The target is a Big-1 domain-containing protein from Enterobacteriaceae, possibly shown as one domain of the full chain, and the binder is a 91-residue minibinder.

Target sequence: MQSIGYTPIQERANVGTQEINCIDFCVKEGDTPVGGLTLSFLCNGHARLSHTTQVTDKQGIARVYLASETKEDVSIKAFYYDRGELNFQYAIVNFI

Starting binder, the first template: MESEEVEERERQNLINRLKELIAKMFGDKGYIEAVRMLFSYIDRIVGLKYSRQALRGIRKLEDEKGFSIDEKLQTAIVLIRRIVRASRREQ

The two are predicted to dock like this:
Amino acid sequence: MQSIGYTPIQERANVGTQEINCIDFCVKEGDTPVGGLTLSFLCNGHARLSHTTQVTDKQGIARVYLASETKEDVSIKAFYYDRGELNFQYAIVNFI
Amino acid sequence: MESEEVEERERQNLINRLKELIAKMFGDKGYIEAVRMLFSYIDRIVGLKYSRQALRGIRKLEDEKGFSIDEKLQTAIVLIRRIVRASRREQ
Repeated sequence: MQSIGYTPIQERANVGTQEINCIDFCVKEGDTPVGGLTLSFLCNGHARLSHTTQVTDKQGIARVYLASETKEDVSIKAFYYDRGELNFQYAIVNFI
Repeated sequence: MESEEVEERERQNLINRLKELIAKMFGDKGYIEAVRMLFSYIDRIVGLKYSRQALRGIRKLEDEKGFSIDEKLQTAIVLIRRIVRASRREQ
């Protein structure tokens, strides 16, 4: 059974600076990382994504960055379709 | 009764149920052109297997609380297009 999780690398960024937020999304089947999967990304608010898609690496990780000039909480969503399954996850990052 | 005929009837039933679900999720919210586009993609899905996958995926998406209606629409478009593509490659 595949699952998608995430690790925040940076989840808070000051607006008006060069700071950006960064999330690692990870896909595993049990404890085994799943590489080579194409994840799709969406976010709300006024944030801009570095990538709208990204392929998981050998560790099952796809990294995405978010920038915004608006003080807001942004929900960053990831999803993929593989072997008949649609899976999704999301994380919250802050622009303060 | 021929297995091809039974399978085609089941496929058509699943396609109709999928269209009904799409209309319920997005049509009442005023996304009329998106629904029409999704219907045209859905009509291009080949085979019972992929029709089942599409319905299952959209049902799972309907239940997802963390996605807004706009996000669900974007996800549905991506999912259905991928299923169409996969179904046509596996001919």

Every structure and binding effect described here is computed; the effects are plausible, but none has been measured.

## Leu73Val

The first design carries one substitution, Leu73Val, in helix 4 of the binder. In the template, Leu73 has no steady contact with the target, so this edit trims a side chain that sits away from the interface proper.

Basically, Leu73Val is predicted to push binding downward, and the starting design remains the template. The model cannot place the variant's side chain with any confidence. With no target contact at this position before the change, the contacts don't explain the result.

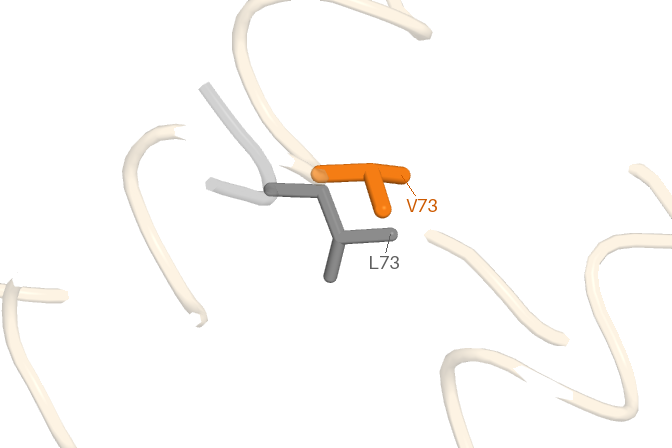
Close-up of Leu73Val, with the old side chain in gray and the new one in orange; no target residue is close enough to be drawn. Dashes in these pictures mark polar contacts in a single prediction; the text goes by what most predictions agree on, which may be fewer bonds.

## Glu64Phe/Glu71Ile/Thr75Asp

Three substitutions come together. Glu64, in the loop before helix 4, packs against the target's Phe88. Glu71, in helix 4, lies against Leu42 and Lys77 and forms a salt bridge with Lys77. Thr75, one turn further on, packs against Phe79.

The triple substitution likely makes the binder a looser one than the template, which stays in place. The model finds no reliable position for the new side chains. One plausible reason is charge: Ile71 cannot pair with Lys77, while Asp75 brings a charge towards an aromatic ring. The three effects can't be separated.

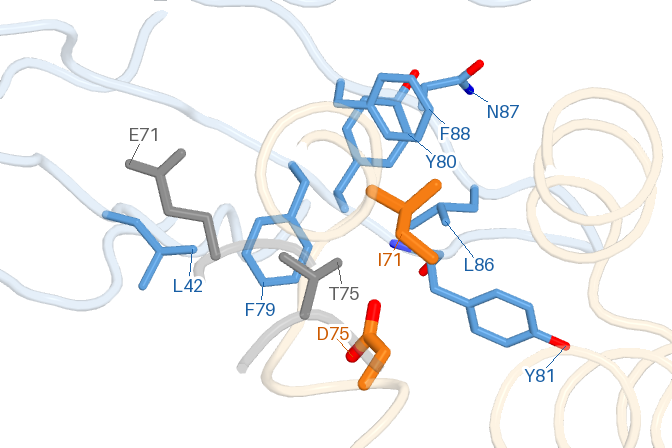
Close-up of Glu71Ile and Thr75Asp, laid onto the earlier design's pose, with target residues including Leu42, Phe79 and Leu86.

## Gln53Glu/Gln74Glu

Here two neutral amides become acids. Gln53, in helix 3, hydrogen-bonds to the target's Tyr81 and packs on Gly84; Gln74, in helix 4, packs on Leu42.

For this variant, we'd expect binding to be weaker than the template's, so neither change is kept. The predicted interface is too uncertain to say what either glutamate touches. Since the target has acidic residues of its own near position 53, Asp82 and Glu85, added negative charge may be unwelcome there, though the pair doesn't show which substitution matters more.

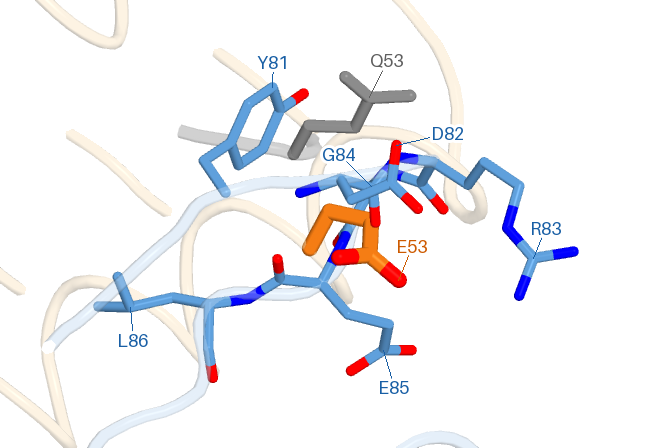
Close-up of Gln53Glu, laid onto the earlier design's pose, with target residues including Tyr81, Asp82, Gly84 and Glu85.

## Tyr50Gly/Gly66Ser/Val78Thr

This design changes three regions at once. Tyr50, in helix 3, only grazes the target's Tyr81, and Gly66, in the loop, makes slight contact with Lys77. Val78, in helix 4, is more engaged, packing on Phe79.

The modelled effect of the trio is affinity-reducing, and the template is unchanged. None of the new side chains gets a dependable placement. The loss of the large Tyr50 side chain and the more polar residue facing Phe79 could both contribute, but this design can't apportion the blame.

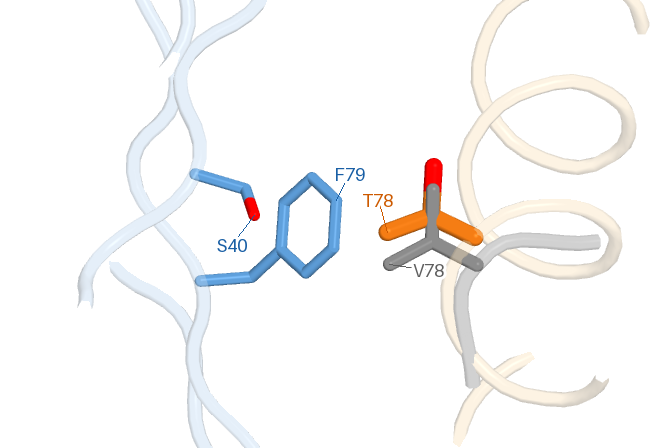
Close-up of Val78Thr, with the target's Ser40 and Phe79.

## Arg56His/Lys60Met/Glu64Met

Arg56 and Lys60 are neighbours on helix 3, one turn apart. Arg56 hydrogen-bonds to the backbone of the target's Gly84. Lys60 does the same to the backbone of Leu86, hydrogen-bonds to Asn87, and packs on Leu86 and Phe88. Glu64, in the loop, packs on Phe88. All three are replaced.

Target binding is predicted to be diminished, and the template stands. The new contacts can't be read with confidence. Methionine can still offer greasy surface to Phe88, but at position 60 it can't replace the lysine's charge or hydrogen bonds, which may be part of the cost.

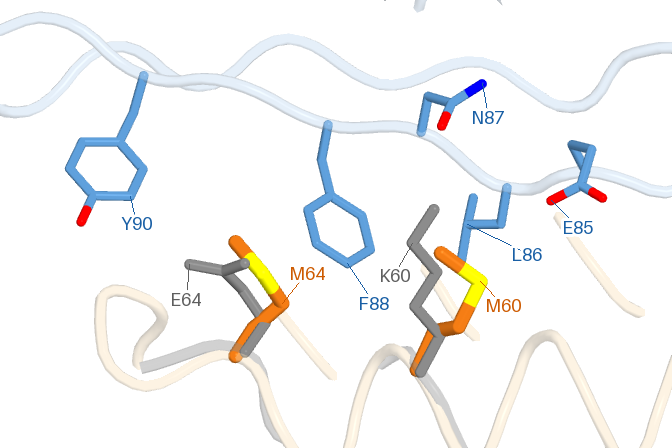
Close-up of Lys60Met and Glu64Met, laid onto the earlier design's pose, with target residues including Leu86, Asn87 and Phe88.

## Leu61Phe/Glu71Arg/Leu79Gln

Leu61, in helix 3, lightly touches the target's Leu86 and Phe88. Glu71 holds its salt bridge with Lys77 and packs on Leu42, and Leu79, further along helix 4, packs on Tyr81. The substitutions enlarge the first, reverse the charge of the second and make the third polar.

Adding all three to the binder should make binding weaker, by prediction, and none is carried forward. No trustworthy arrangement emerges for the new side chains. Arg71 would set positive charge against Lys77, a likely source of repulsion, although the other two changes may matter as well.

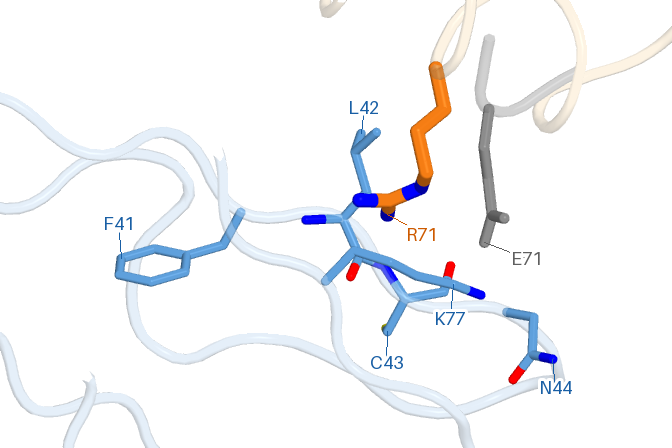
Close-up of Glu71Arg, laid onto the earlier design's pose, with target residues including Leu42, Asn44 and Lys77.

## Gly57Ser/Ala76Ile/Ala86Glu

These substitutions all add side chain where there was little. Gly57, in helix 3, just reaches the target's Leu86. Ala76 and Ala86, both in helix 4, have no steady target contact.

Basically, the combination is predicted to push binding sharply upward. It becomes the new template, carrying Ser57, Ile76 and Glu86. Ser57 now packs on Leu86, Glu86 comes within slight reach of Tyr81, and Ile76 still has no steady contact. Elsewhere, Arg82 gains a hydrogen bond to the backbone of Tyr81, while Lys60 gives up its packing on Leu86. The extra contact from Ser57 may help, but the three weren't tested apart.

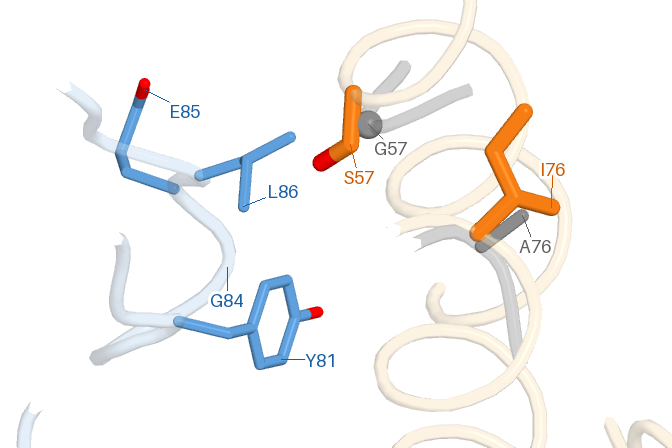
Close-up of Gly57Ser and Ala76Ile, with the target's Tyr81, Gly84, Glu85 and Leu86.

## Arg56Glu/Lys60Glu

Both basic residues of helix 3 now become acidic. In the current template, Arg56 hydrogen-bonds to the backbone of the target's Gly84 and forms a salt bridge with Glu85. Lys60 hydrogen-bonds to the backbone of Leu86 and packs on Phe88.

The double substitution likely makes the binder a much looser one than the template, which is retained. The model offers no firm picture of the new contacts. Charge gives a straightforward inference: two glutamates near the target's Glu85 should repel it, where the arginine had attracted it.

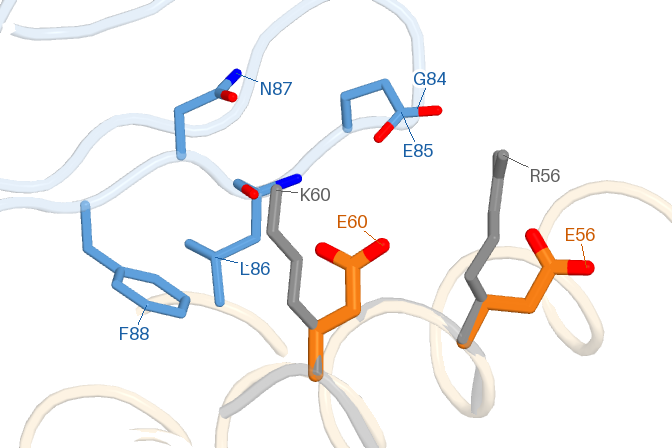
Close-up of Arg56Glu and Lys60Glu, laid onto the earlier design's pose, with target residues including Gly84, Glu85, Leu86 and Phe88.

## Gly66Met

A single substitution goes into the loop between helices 3 and 4. Gly66 has no side chain to offer and makes only marginal contact with the target's Ser75, Lys77 and Tyr90.

For the Gly66Met variant, we'd expect binding to be stronger than the template's. Met66 is carried forward alongside the earlier three changes. The new side chain packs on Tyr90, so the likely benefit is added nonpolar contact with an aromatic residue that the glycine scarcely used. Because this substitution stands alone, the predicted gain belongs to it.

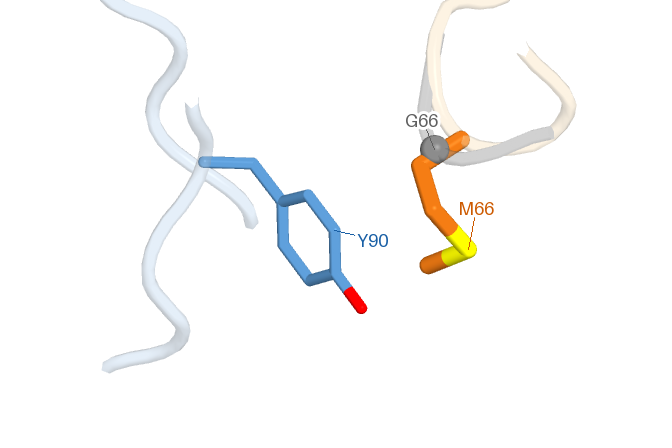
Close-up of Gly66Met, with the target's Tyr90.

## Lys24Arg/Gln53Asn

Lys24, in helix 1, is away from the target and swaps one basic residue for another. Gln53, in helix 3, hydrogen-bonds to the target's Tyr81 and packs on Gly84; asparagine keeps its amide on a shorter side chain.

The modelled effect of this pair is affinity-enhancing, and both changes enter the template. Asn53 preserves both of the glutamine's contacts, while Arg24 still touches nothing on the target. Nearby, Ser57 gains a hydrogen bond to the backbone of Leu86 and Lys60 a salt bridge with Glu85. Those additions may account for the gain, but which substitution brings them about is unresolved.

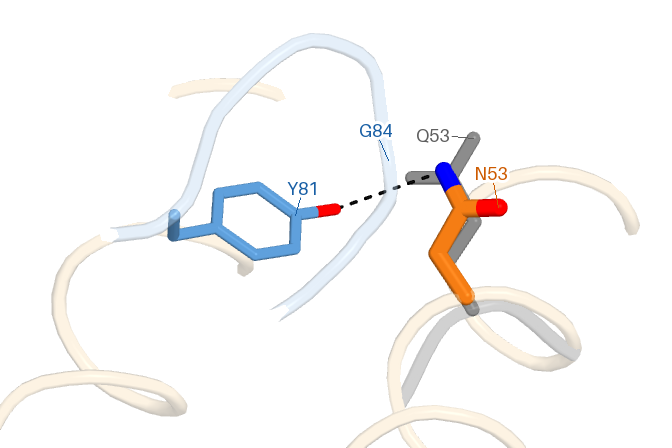
Close-up of Gln53Asn, with the target's Tyr81 and Gly84.

## Asn53Thr/Arg56Thr

Two threonines now replace polar residues on helix 3. Asn53 hydrogen-bonds to the target's Tyr81 and packs on Gly84, and Arg56 hydrogen-bonds to the backbone of Gly84.

Target binding is predicted to be greatly diminished, so Asn53 and Arg56 stay. Thr53 still packs on Tyr81 and Gly84 but without the hydrogen bond, and Thr56 has no steady contact at all. Ser57 also loses its hydrogen bond to the backbone of Leu86. Threonine is smaller than arginine and uncharged, which probably explains the empty space at 56; the loss can't be divided between the two sites.

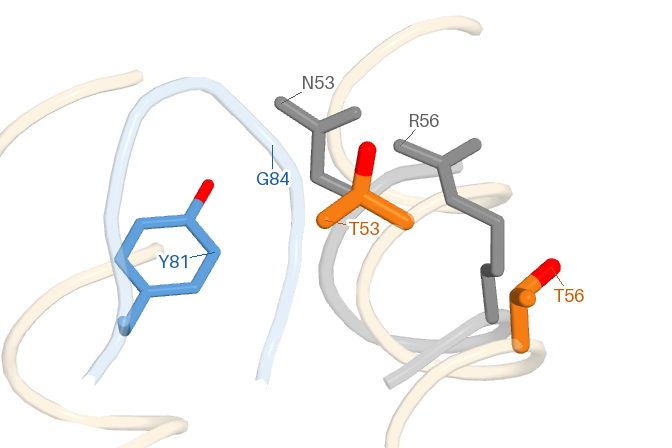
Close-up of Asn53Thr and Arg56Thr, with the target's Tyr81 and Gly84.

## Phe67Tyr/Glu71Asp

Both changes are conservative on paper. Phe67, in the loop, packs on the target's Lys77 and Phe88. Glu71 packs on Leu42 and Lys77 and forms a salt bridge with the latter. Tyrosine adds a hydroxyl, and aspartate keeps the charge on a shorter side chain.

Adding this pair to the binder should make binding much weaker, according to the model, and the template is kept. The fate of the original contacts is unclear. Asp71 may reach Lys77 less well, but the design doesn't separate that from the effect of Tyr67.

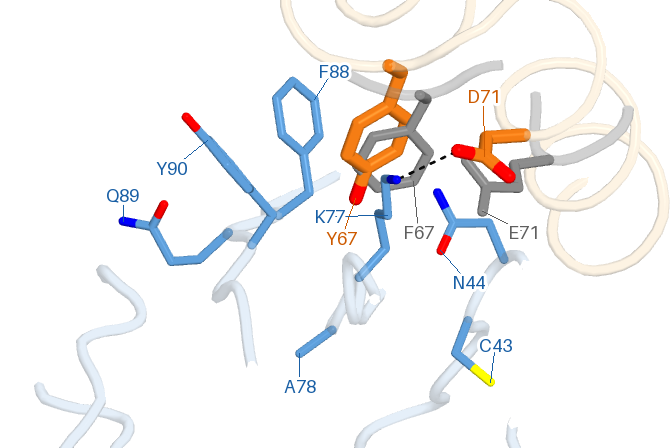
Close-up of Phe67Tyr and Glu71Asp, with target residues including Lys77, Ala78 and Phe88.

## Val78Thr

This substitution was part of an earlier trio and now appears alone. Val78, in helix 4, packs on the target's Phe79; threonine is similar in size but carries a hydroxyl.

Basically, Val78Thr by itself is predicted to push binding strongly downward, and Val78 remains. Thr78 still packs on Phe79, but Ser57 loses its hydrogen bond to the backbone of Leu86 and Thr75 its packing on that residue. A likely factor is the polar group placed in a nonpolar contact.

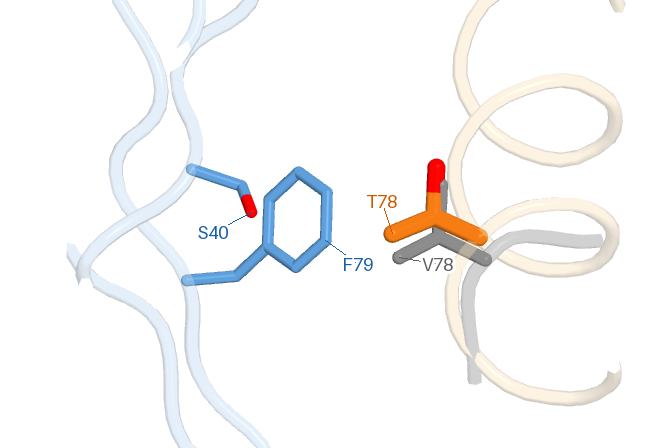
Close-up of Val78Thr in the later template, with the target's Ser40 and Phe79.

## Phe67Tyr

Phe67Tyr also returns alone, with Glu71 left intact. The starting point is the same: the phenylalanine ring packs on the target's Lys77 and Phe88.

The substitution likely makes the binder a far looser one than the template, so Phe67 is kept. Surprisingly, Tyr67 retains both packing contacts and gains a hydrogen bond to the backbone of the target's Ala78. The contact list therefore doesn't explain the loss; a cost of burying the hydroxyl is possible. The result does show that tyrosine alone is predicted to be harmful here, while Asp71 remains untested by itself.

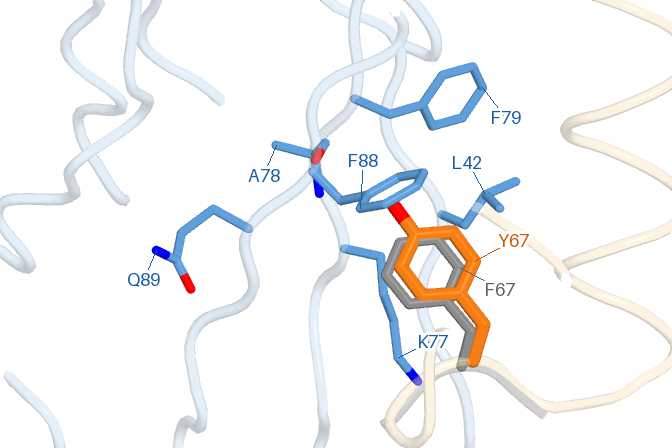
Close-up of Phe67Tyr, with target residues including Lys77, Ala78 and Phe88.

## Ile83Val/Glu86Tyr

Near the end of helix 4, Ile83 packs on the target's Tyr81, and Glu86 brushes the same residue. One substitution trims a nonpolar side chain; the other replaces an acid with an aromatic ring.

For this variant, we'd expect binding to be weaker than the template's, which remains unchanged. Val83 and Tyr86 both pack on Tyr81, yet Asn53 loses its hydrogen bond to that tyrosine and Arg82 its hydrogen bond to the tyrosine's backbone. More packing may not repay those lost polar contacts.

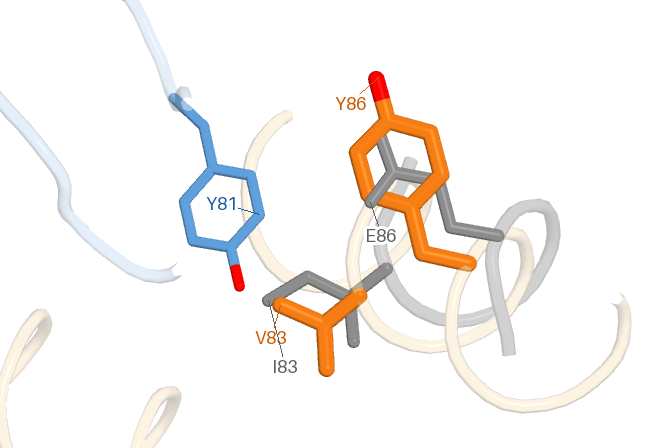
Close-up of Ile83Val and Glu86Tyr, with the target's Tyr81.

## Lys60Leu/Glu71Gln/Arg82Glu

Three charged residues are altered. Lys60 forms a salt bridge with the target's Glu85, hydrogen-bonds to the backbone of Leu86 and packs on Phe88. Glu71 pairs with Lys77 and packs on Leu42. Arg82 packs on Tyr81 and hydrogen-bonds to its backbone.

The modelled effect is strongly affinity-reducing, and all three original residues stay. The replacements have no well-defined contacts. Neither Leu60 nor Gln71 can form the salt bridge its predecessor made, a reasonable explanation for part of the loss, with Arg82Glu as a further possible contributor.

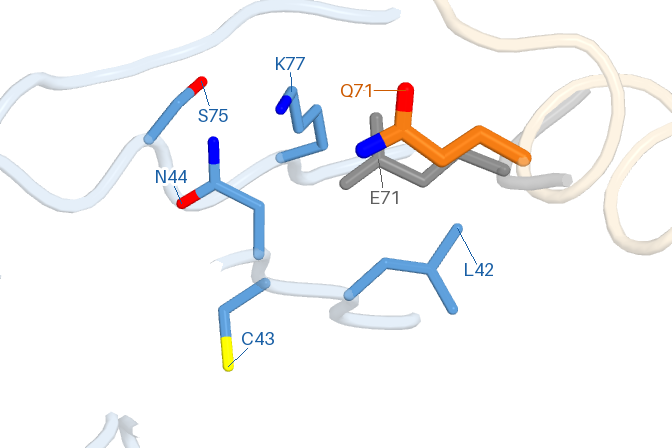
Close-up of Glu71Gln, laid onto the earlier design's pose, with target residues including Leu42, Asn44 and Lys77.

## Glu71Met/Leu79Met

Two methionines go into helix 4. Glu71 again supplies the salt bridge to the target's Lys77 and packs on Leu42; Leu79 packs on Tyr81.

Target binding is predicted to be much diminished, and the template stands. The new side chains can't be placed securely. Met71 could still offer nonpolar surface to Leu42, but it has no charge for Lys77, the likelier weakness; the share due to Met79 is unknown.

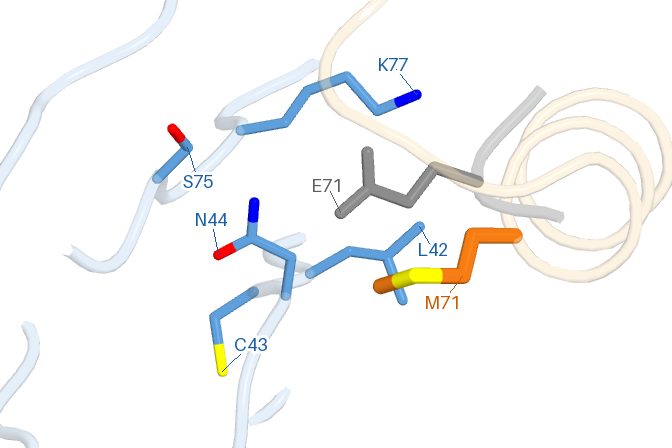
Close-up of Glu71Met, with target residues including Leu42, Ser75 and Lys77.

## The final design

The overall best is the design that added Lys24Arg/Gln53Asn, which also carries Gly57Ser, Gly66Met, Ala76Ile and Ala86Glu. Its predicted binding is far better than that of the starting design.

Final binder: MESEEVEERERQNLINRLKELIARMFGDKGYIEAVRMLFSYIDRIVGLKYSRNALRSIRKLEDEKMFSIDEKLQTIIVLIRRIVRESRREQ

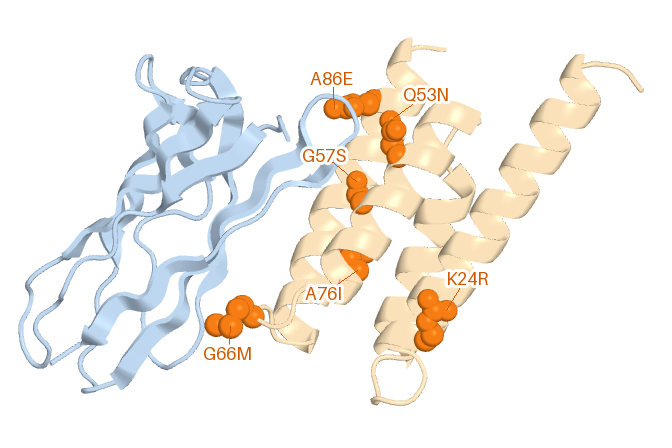
The whole final complex, with the target in pale blue, the binder in pale orange and the side chains that differ from the start as orange spheres.

## What this target wants from a binder

The predictions favor a binder that matches charge at the edges of the site and keeps nonpolar side chains against its aromatic residues. On helix 3, they favor a neutral amide at 53, able to hydrogen-bond to Tyr81, and basic residues at 56 and 60, near Glu85 and the backbone of Gly84 and Leu86. Every replacement tried at 56 or 60 fares worse, though always in company. Serine at 57 adds contact with Leu86, but its own share of the gain is unproven.

In the loop, methionine at 66 is favored on its own evidence, through Tyr90. Phenylalanine at 67 is best left alone, since even tyrosine is predicted to be costly.

On helix 4, glutamate at 71 suits Lys77; five replacements all appear in weaker designs, though never alone. Valine at 78 is clearly preferred to threonine against Phe79. Leucine at 79, arginine at 82 and isoleucine at 83 serve Tyr81, with less certainty because their substitutions were combined with others.

What to avoid, then, is acid near Glu85, loss of the negative charge facing Lys77, and added hydroxyls at 67 or 78. Keeping a contact is no guarantee either: Tyr67 and Thr78 both preserve their packing and are still predicted to bind far less well.